# Mutating a nanobody against the UVS.2 peptidase domain

The target was the peptidase M12A domain of embryonic protein UVS.2 from Xenopus laevis: SAINDARFLWPKSADGIVPVPYNLSYSYNADQLALFKKAIQEFEALTCVRFVPWTTEVNFLNIMSNGGCGSLIGKNGGAQRLELDANGCMNMGIIQHELNHALGFYHEQNRSDRDDYVIIHTENIIPDFLKMFEKYNTNNLGIEYDYASVMHYSRYHYSINGDITIEPKPDPNVPIGQRDGLSILDISKINKLYECN

The starting binder was a 122-residue nanobody: EVQLVESGGRLVRTGGSLRLSCAASGFTSGNYVVGWFRQAPGKEREVVAAIVISVPTTWHADSVKGRFTISRDNAKNTVYLQMNSLKPEDTAVYYCAAKPVYDSTNPGFPYWGQGTQVTVSS

Modelled complex:
Amino acid sequence: SAINDARFLWPKSADGIVPVPYNLSYSYNADQLALFKKAIQEFEALTCVRFVPWTTEVNFLNIMSNGGCGSLIGKNGGAQRLELDANGCMNMGIIQHELNHALGFYHEQNRSDRDDYVIIHTENIIPDFLKMFEKYNTNNLGIEYDYASVMHYSRYHYSINGDITIEPKPDPNVPIGQRDGLSILDISKINKLYECN
Amino acid sequence: EVQLVESGGRLVRTGGSLRLSCAASGFTSGNYVVGWFRQAPGKEREVVAAIVISVPTTWHADSVKGRFTISRDNAKNTVYLQMNSLKPEDTAVYYCAAKPVYDSTNPGFPYWGQGTQVTVSS
């Protein structure tokens, strides 16, 4: 769920939208560009967030392809790096996952109440990444835990041995870790955080 | 494309030693976990050891701790499994497998070698 500090939110314009400027600093191919545009159009259709091409804005997402998929949480000031490696990150759900981080959303399993919904098997996690499974003091927006969130890790994420690192409860077989796109609750969280009509 | 080729499997006596090699290619700029798995006849495939390519982090299953050691040679792009104090229970086809460390749509280990047979005679 969301960062609990309004300073990290993108500002709302007078016309009720939330413009988020971006620059593509890598030359993605035509199919990758079409996919990226499709991904941002879902935010435009379903929320008040508008990802717009950067021109002169001080604060913007600088989208790069330097290996890996990643983003800072929320608006951090100035040009801020968002990694979409052309060889591994050009997937609808992955793009939307990283853009959702930039809007101020943490991973779902980092929710302050996550222990009511999942078991973290620390013995199976690569030790260098244990911190990625810490709980944060999140703004949950009054919305229930979403196993289907595009922000949720898969059951094997950061596994050193191939065994489960995240187990849903009480039913361990509930699907988690989808990267098909924004869930219904992901959209609801954006609309609630940014007070979209 | 990630490719993994195992070698070194053979017949060995109980108490003997053997080193398996996994020649890995196609690890472009990513960070990977490489694991050794084994499958005995009629049994499910099980992980015995794993190593993170970019750092010296290793993991070994309890059934092989103290006997098997996973290691890597970055110059040769090769991961090794040193197997000591071998028992008949270690008889299996041994597979090398790889997975990306970071978040992906691929749960488990998506890349596999063809396997190498290890037989431990009594």

The site lay on the target's loops. Binder Val101, in CDR3, sat against a hydrophobic patch of target Ile126, Phe129 and Tyr158, while binder Lys99 and Asp103 hydrogen-bonded to the target's 157–159 stretch. From CDR2, Trp59 covered target Ile160 and Asn161, and Thr57 hydrogen-bonded to target Asp128.

All structures and binding effects described here were computed, not measured. Each round mutated the parent, meaning the best design so far. Numbering is sequential along each chain and follows no antibody scheme.

## Round 1: G30N, V34I and T105S

Following G30N, V34I and T105S, the binder was predicted to bind about as tightly as the parent. None of the original residues had a steady target contact, and of the replacements only Ser105 grazed target Tyr156. That detachment probably explained the tolerance. The starting design remained the parent.

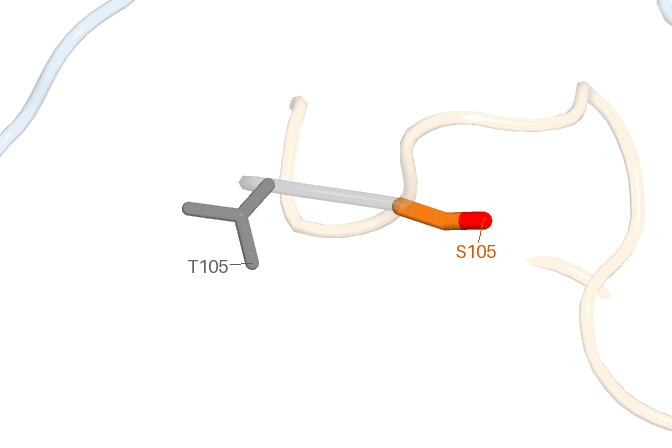
T105S, with the old binder overlaid on the new pose, old side chain gray and new orange; target residues, blue elsewhere, were too distant to draw. Only one of the repeated predictions is pictured each time, with dashes for its possible hydrogen bonds; the text follows the consensus of the predictions, so the two can differ.

## Round 2: W59I and D103H

Compared with the parent, W59I with D103H was predicted to reduce affinity. Binder Trp59 had lain across target Ile160 and Asn161, and binder Asp103 had met target His157 through packing and a backbone hydrogen bond. The variant could not be placed reliably, so a smaller packing surface and a lost negative charge were only possible causes. Neither mutation was kept.

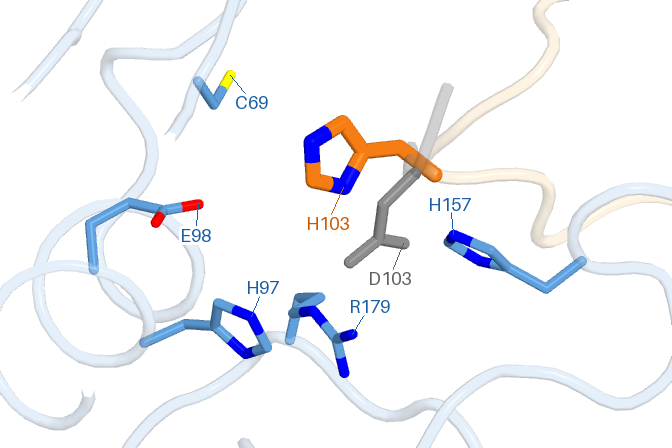
D103H amid target Cys69, His97, Glu98, His157 and Arg179.

## Round 3: V52F, V55K and K99E

The binder carrying V52F, V55K and K99E underperformed the parent in predicted binding and was dropped. In the parent, Val52 rested on target Ile126, Val55 brushed target Asp128, and Lys99 hydrogen-bonded to the backbone of target Ser159. No dependable pose emerged. Glutamate cannot replace lysine as a hydrogen-bond donor, though the added bulk at 52 might also have mattered.

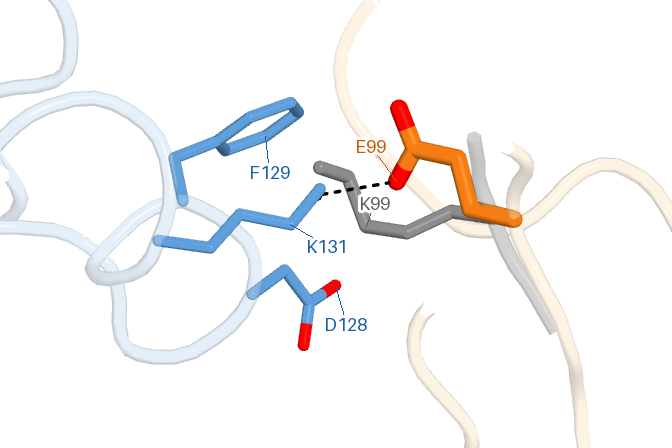
K99E near target Asp128, Phe129 and Lys131, with the old binder overlaid on the new pose.

## Round 4: V55K, W59T and S104Y

With V55K, W59T and S104Y, predicted affinity was compromised, and the parent stood. Binder Val55 and Ser104 had only skimmed target Asp128 and His157, respectively. Threonine could hardly match tryptophan's coverage of target Ile160 and Asn161, making W59T a plausible cause, but the new pose was too uncertain to confirm this.

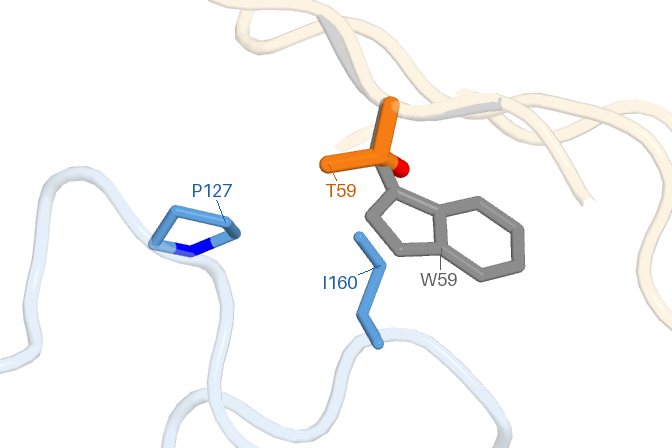
W59T near target Pro127 and Ile160, with the old binder overlaid on the new pose.

## Round 5: S54G and V101I

In models of the complex, the S54G and V101I variant bound about as favorably as the parent. Binder position 54 made no steady contact either way. Ile101 retained valine's packing against target Ile126, Phe129 and Tyr158 and added a backbone hydrogen bond to the last. The patch apparently accommodated the extra carbon without rewarding it, and the parent was retained.

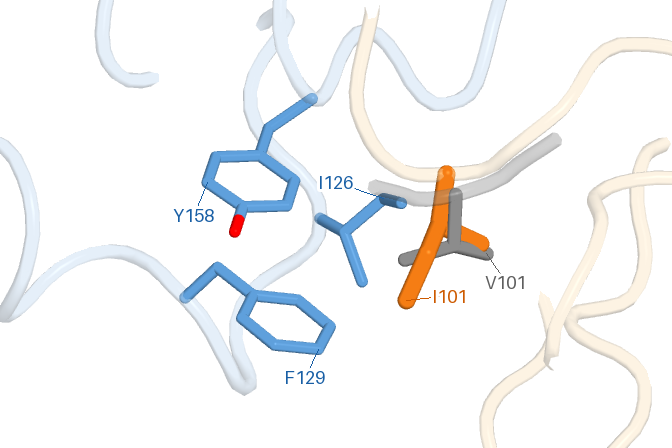
V101I against target Ile126, Phe129 and Tyr158.

## Round 6: K99N and D103H

The expected effect of K99N with D103H on affinity was detrimental, so both were discarded. The original residues had hydrogen-bonded to target Ser159 and His157, and the variant had no trustworthy pose. Asparagine may have lacked lysine's reach, or histidine may have fitted poorly where aspartate had been.

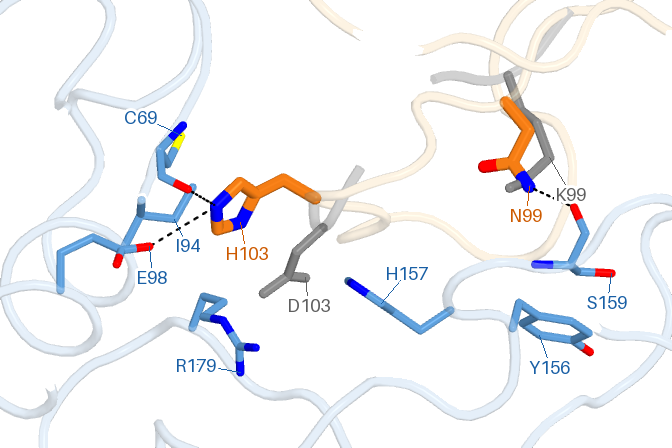
D103H and K99N near target Glu98, Tyr156, His157, Ser159 and Arg179.

## Round 7: S104Y and P107V

Following S104Y and P107V, the binder was predicted to bind far more tightly, and it became the parent. Tyr104 packed against target Ile94, whereas serine had only grazed target His157. Val107 touched target Tyr156 more lightly than proline had.

The pose shifted as well. Binder Lys99 gained a hydrogen bond to the backbone of target Tyr156 and packing on target Ser159, binder Asp103 bonded to target Ser154, and framework Val47 left target Asn161. A larger hydrophobic surface and release of proline's backbone constraint may together have seated CDR3 better.

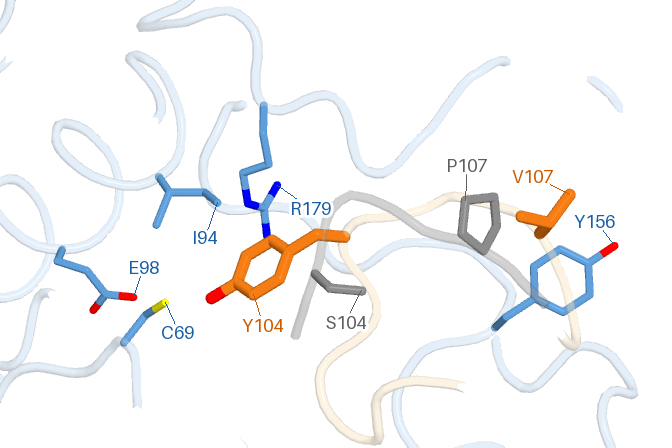
S104Y and P107V near target Cys69, Ile94, Glu98, Tyr156 and Arg179.

## Round 8: Y102E, Y104V and G108P

Relative to the new parent, Y102E, Y104V and G108P were predicted to roughly preserve affinity and were not adopted. Binder position 102 moved from target His157 to Tyr158, and Val104 scarcely reached target Ile94. Pro108 packed against target Tyr156 and Gly162, which glycine had merely brushed. Contacts with target Ile176 and Asn161 were lost elsewhere, so gains and losses may have cancelled.

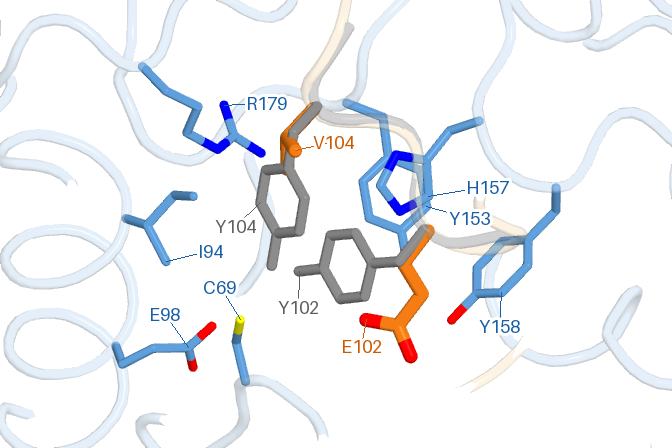
Y102E and Y104V near target Ile94, His157 and Tyr158.

## Round 9: T28Y and S29H

The binder carrying T28Y and S29H fell far short of the parent in predicted binding and was set aside. In the parent's CDR1, Thr28 rested on target Asn87, while Ser29 lightly touched target Gly67, Asp85, Gly88 and Cys89. Two rings may have overcrowded this spot, although no reliable pose was available to show it.

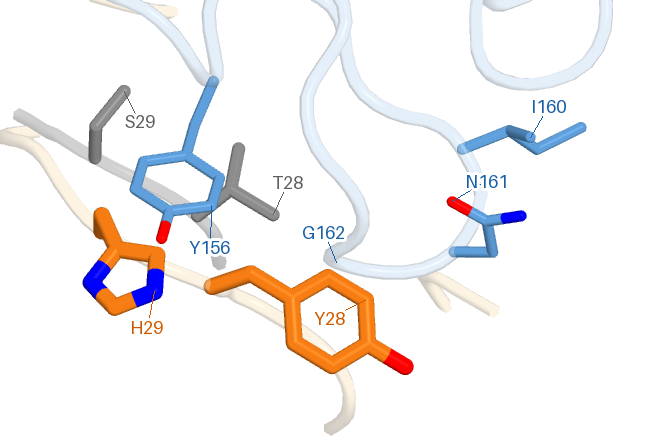
S29H and T28Y with target Tyr156, Ile160, Asn161 and Gly162, the old binder overlaid on the new pose.

## Round 10: V55K and W59H

With V55K and W59H, predicted affinity was essentially unaltered, and the parent stayed. Lys55 lay against target Asp128 and Phe129, extending valine's faint contact, and His59 kept tryptophan's partners, target Ile160 and Asn161. Binder Val47 regained target Asn161, but binder Lys99 lost its bond to target Tyr156. A smaller aromatic ring thus seemed adequate at 59.

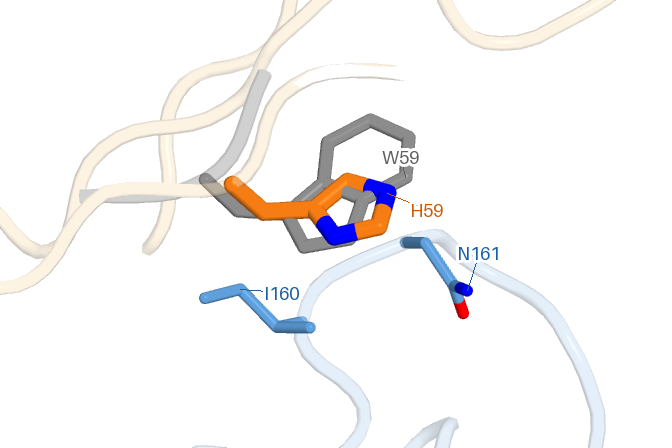
W59H against target Ile160 and Asn161.

## Round 11: K99H, N106F and F109D

The computed effect of K99H, N106F and F109D on affinity was strongly detrimental, and none was kept. The parent's Lys99 had bonded to the target backbone at Tyr156 and Ser159, and its Asn106 to that of target Ile176. Its Phe109 had covered target Asn161 and Gly162. The variant could not be positioned with confidence, perhaps because these CDR3 supports were all disturbed at once.

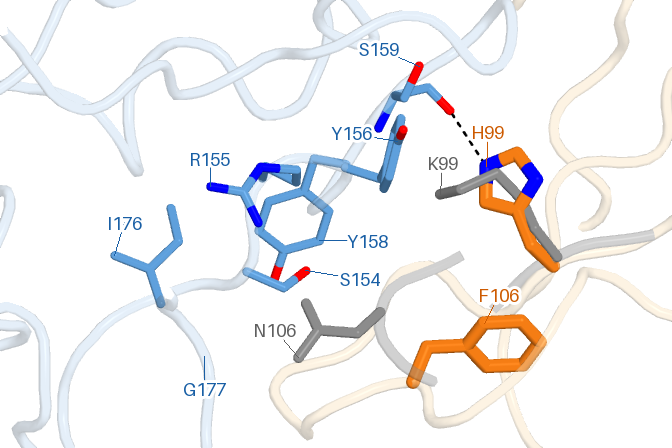
K99H and N106F near target Ser154, Tyr156, Ser159 and Ile176.

## Round 12: V107K and G108P

In the modelled complex, the V107K and G108P variant bound more favorably than the parent and replaced it. Pro108 turned glycine's glancing contact with target Tyr156 and Gly162 into packing and may have stiffened CDR3. Lys107, like valine, only grazed target Tyr156. Proline could not take sole credit, however, since it had also been present in the neutral round 8.

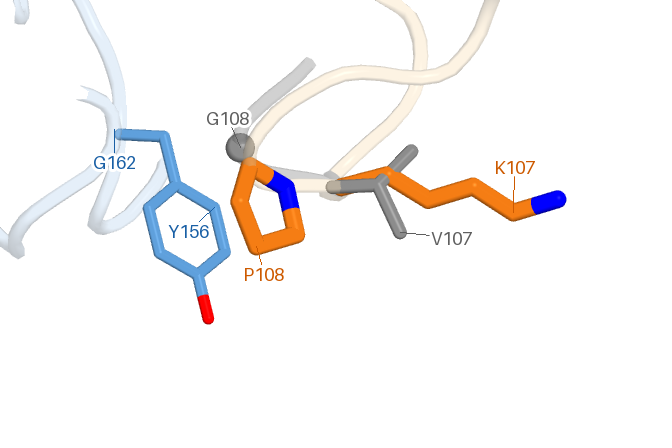
G108P and V107K beside target Tyr156 and Gly162.

## Round 13: K99Y, Y104S and K107P

Following K99Y, Y104S and K107P, the binder was predicted to bind far less tightly and was rejected. Tyr99 still held target Ser159 but lacked lysine's bond to target Tyr156. Ser104 traded packing on target Ile94 for hydrogen bonds to target Ser154 and His157. The pose shifted, costing binder Val101 its backbone bond with target Tyr158 and CDR2 some packing on target Ile160 and Asp128. The new hydrogen bonds apparently did not compensate.

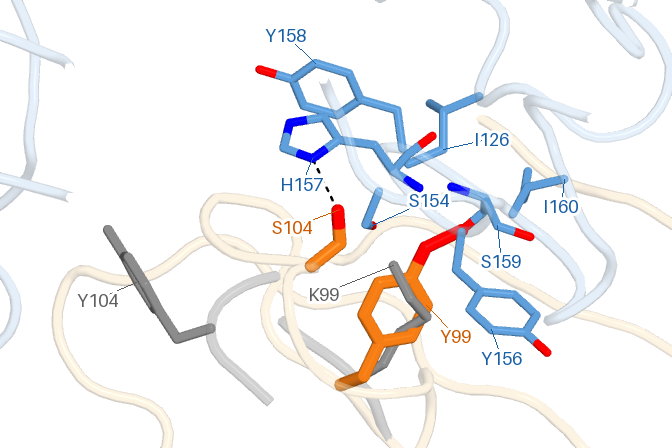
Y104S and K99Y near target Ser154, Tyr156, His157 and Ser159, with the old binder overlaid on the new pose.

## Round 14: V101I and K107V

Against the parent, V101I with K107V was predicted to reduce affinity and was not retained. Both positions kept their contacts, and packing on target His157 merely passed from binder Tyr102 to Asp103, so the contacts did not explain the decline. Because V101I had been tolerated in round 5, losing Lys107 was the likelier cause, though this was not isolated.

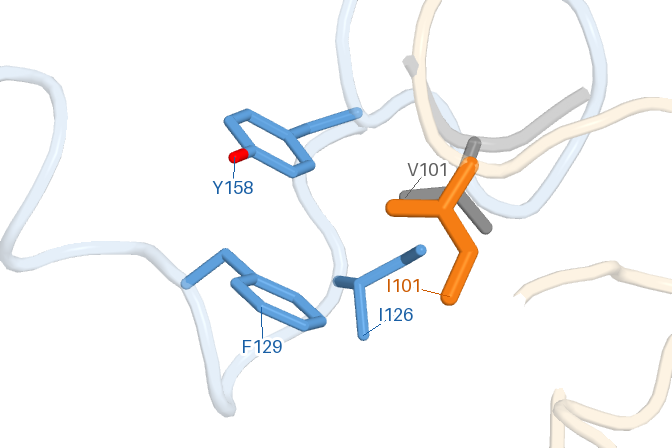
V101I beside target Ile126, Phe129 and Tyr158.

## Round 15: T28I and V52P

The binder carrying T28I and V52P roughly matched the parent in predicted binding and did not displace it. Ile28 stayed on target Asn87, and Pro52 on target Ile126 and Ile160, suggesting that these compact side chains could stand in for the originals. Elsewhere, target Phe129 switched from binder Val101 to Val55, and binder Tyr102 left target His157.

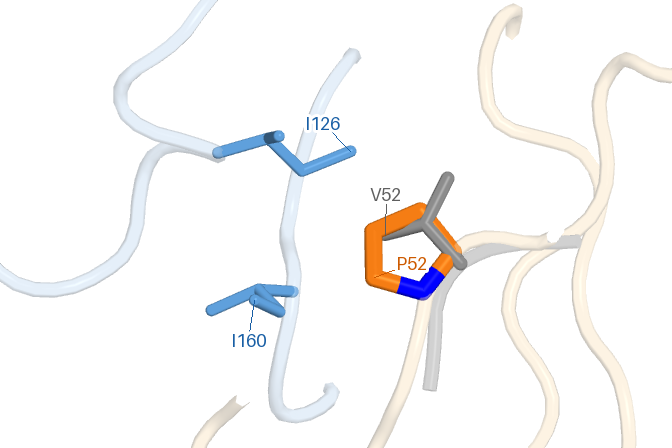
V52P against target Ile126 and Ile160.

## Round 16: T28I, V55L and Y102E

With T28I, V55L and Y102E, predicted affinity improved, and all three were carried forward. Ile28 again rested on target Asn87. The longer Leu55 reached target Phe129 as well as Asp128. Glu102 gave up tyrosine's hydrogen bond to target His97 but packed on target Tyr158 in addition to His157, while binder Val52 left target Ile160. T28I and Y102E had each appeared in neutral variants, so leucine's hydrophobic contact was a plausible, though unproven, contributor.

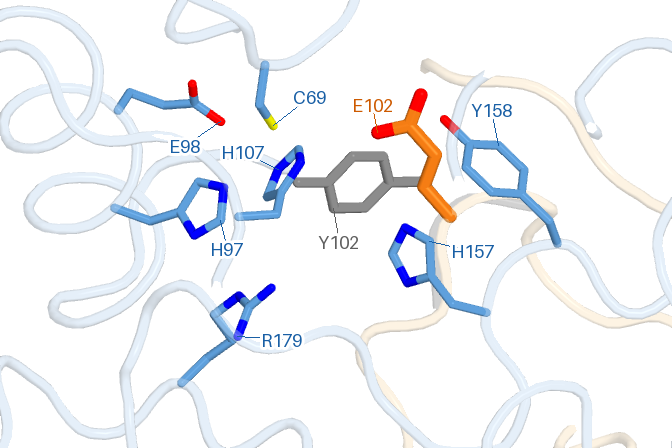
Y102E amid target His97, Glu98, His157, Tyr158 and Arg179.

## Round 17: V52F and T57V

The predicted effect of V52F with T57V on affinity was detrimental, leaving the parent in place. Phe52 kept target Ile126 and added Phe129. Val57 stayed on target Pro127 but, lacking a hydroxyl, lost the hydrogen bond to target Asp128. CDR3 gained contacts, whereas binder Ser29, Ala50 and Leu55 lost interactions with target Asp85, Ile160 and Asp128, respectively. Either the missing hydroxyl or the bulkier ring could have been responsible.

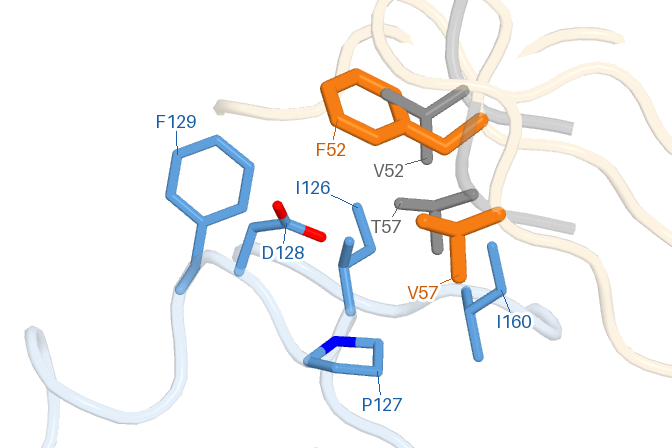
T57V and V52F near target Ile126, Pro127, Asp128, Phe129 and Ile160.

## The best design and what the target favored

The round 16 variant ranked highest, with predicted binding far better than the start, from which it differed by T28I, V55L, Y102E, S104Y, P107K and G108P.

Its sequence was: EVQLVESGGRLVRTGGSLRLSCAASGFISGNYVVGWFRQAPGKEREVVAAIVISLPTTWHADSVKGRFTISRDNAKNTVYLQMNSLKPEDTAVYYCAAKPVEDYTNKPFPYWGQGTQVTVSS

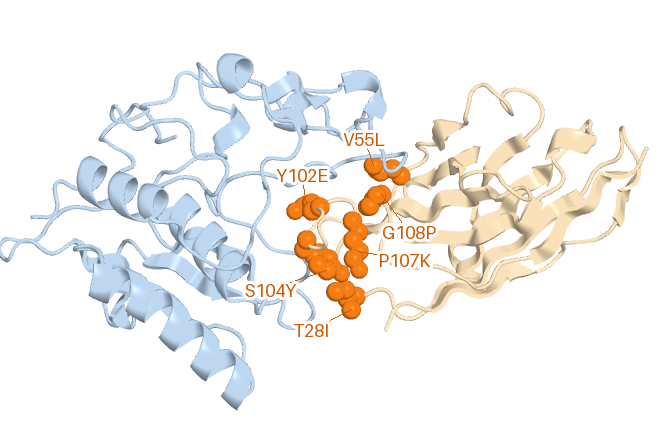
The whole final complex, with the target pale blue, the binder pale orange and side chains differing from the start as orange spheres.

The predictions favored a CDR3 fitted closely to the target's 154–162 loop. Binder Lys99 supplied a long donor for backbone hydrogen bonds, Asp103 bonded to target Ser154 and His157, and a branched aliphatic residue at 101 covered target Ile126, Phe129 and Tyr158. Binder Pro108 and Phe109 laid their rings against target Gly162. Binder Tyr104 and Lys107 each arrived in a favorable pair, although neither made a firm contact in the final model.

Around this core, the models favored a compact residue at binder position 52, leucine at 55, threonine's hydroxyl at 57 for target Asp128, and an aromatic ring at 59, which joined binder Val33 and Ala50 around target Ile160. In CDR1, Ile28 and the small, polar Ser29 suited target Asn87 and Asp85.

The predictions argued against replacing binder Lys99, placing histidine at 103, phenylalanine at 52 or a beta-branched residue at 59, and installing rings at both 28 and 29. Each of these cautions came from combined mutations, so none was established for a single residue alone.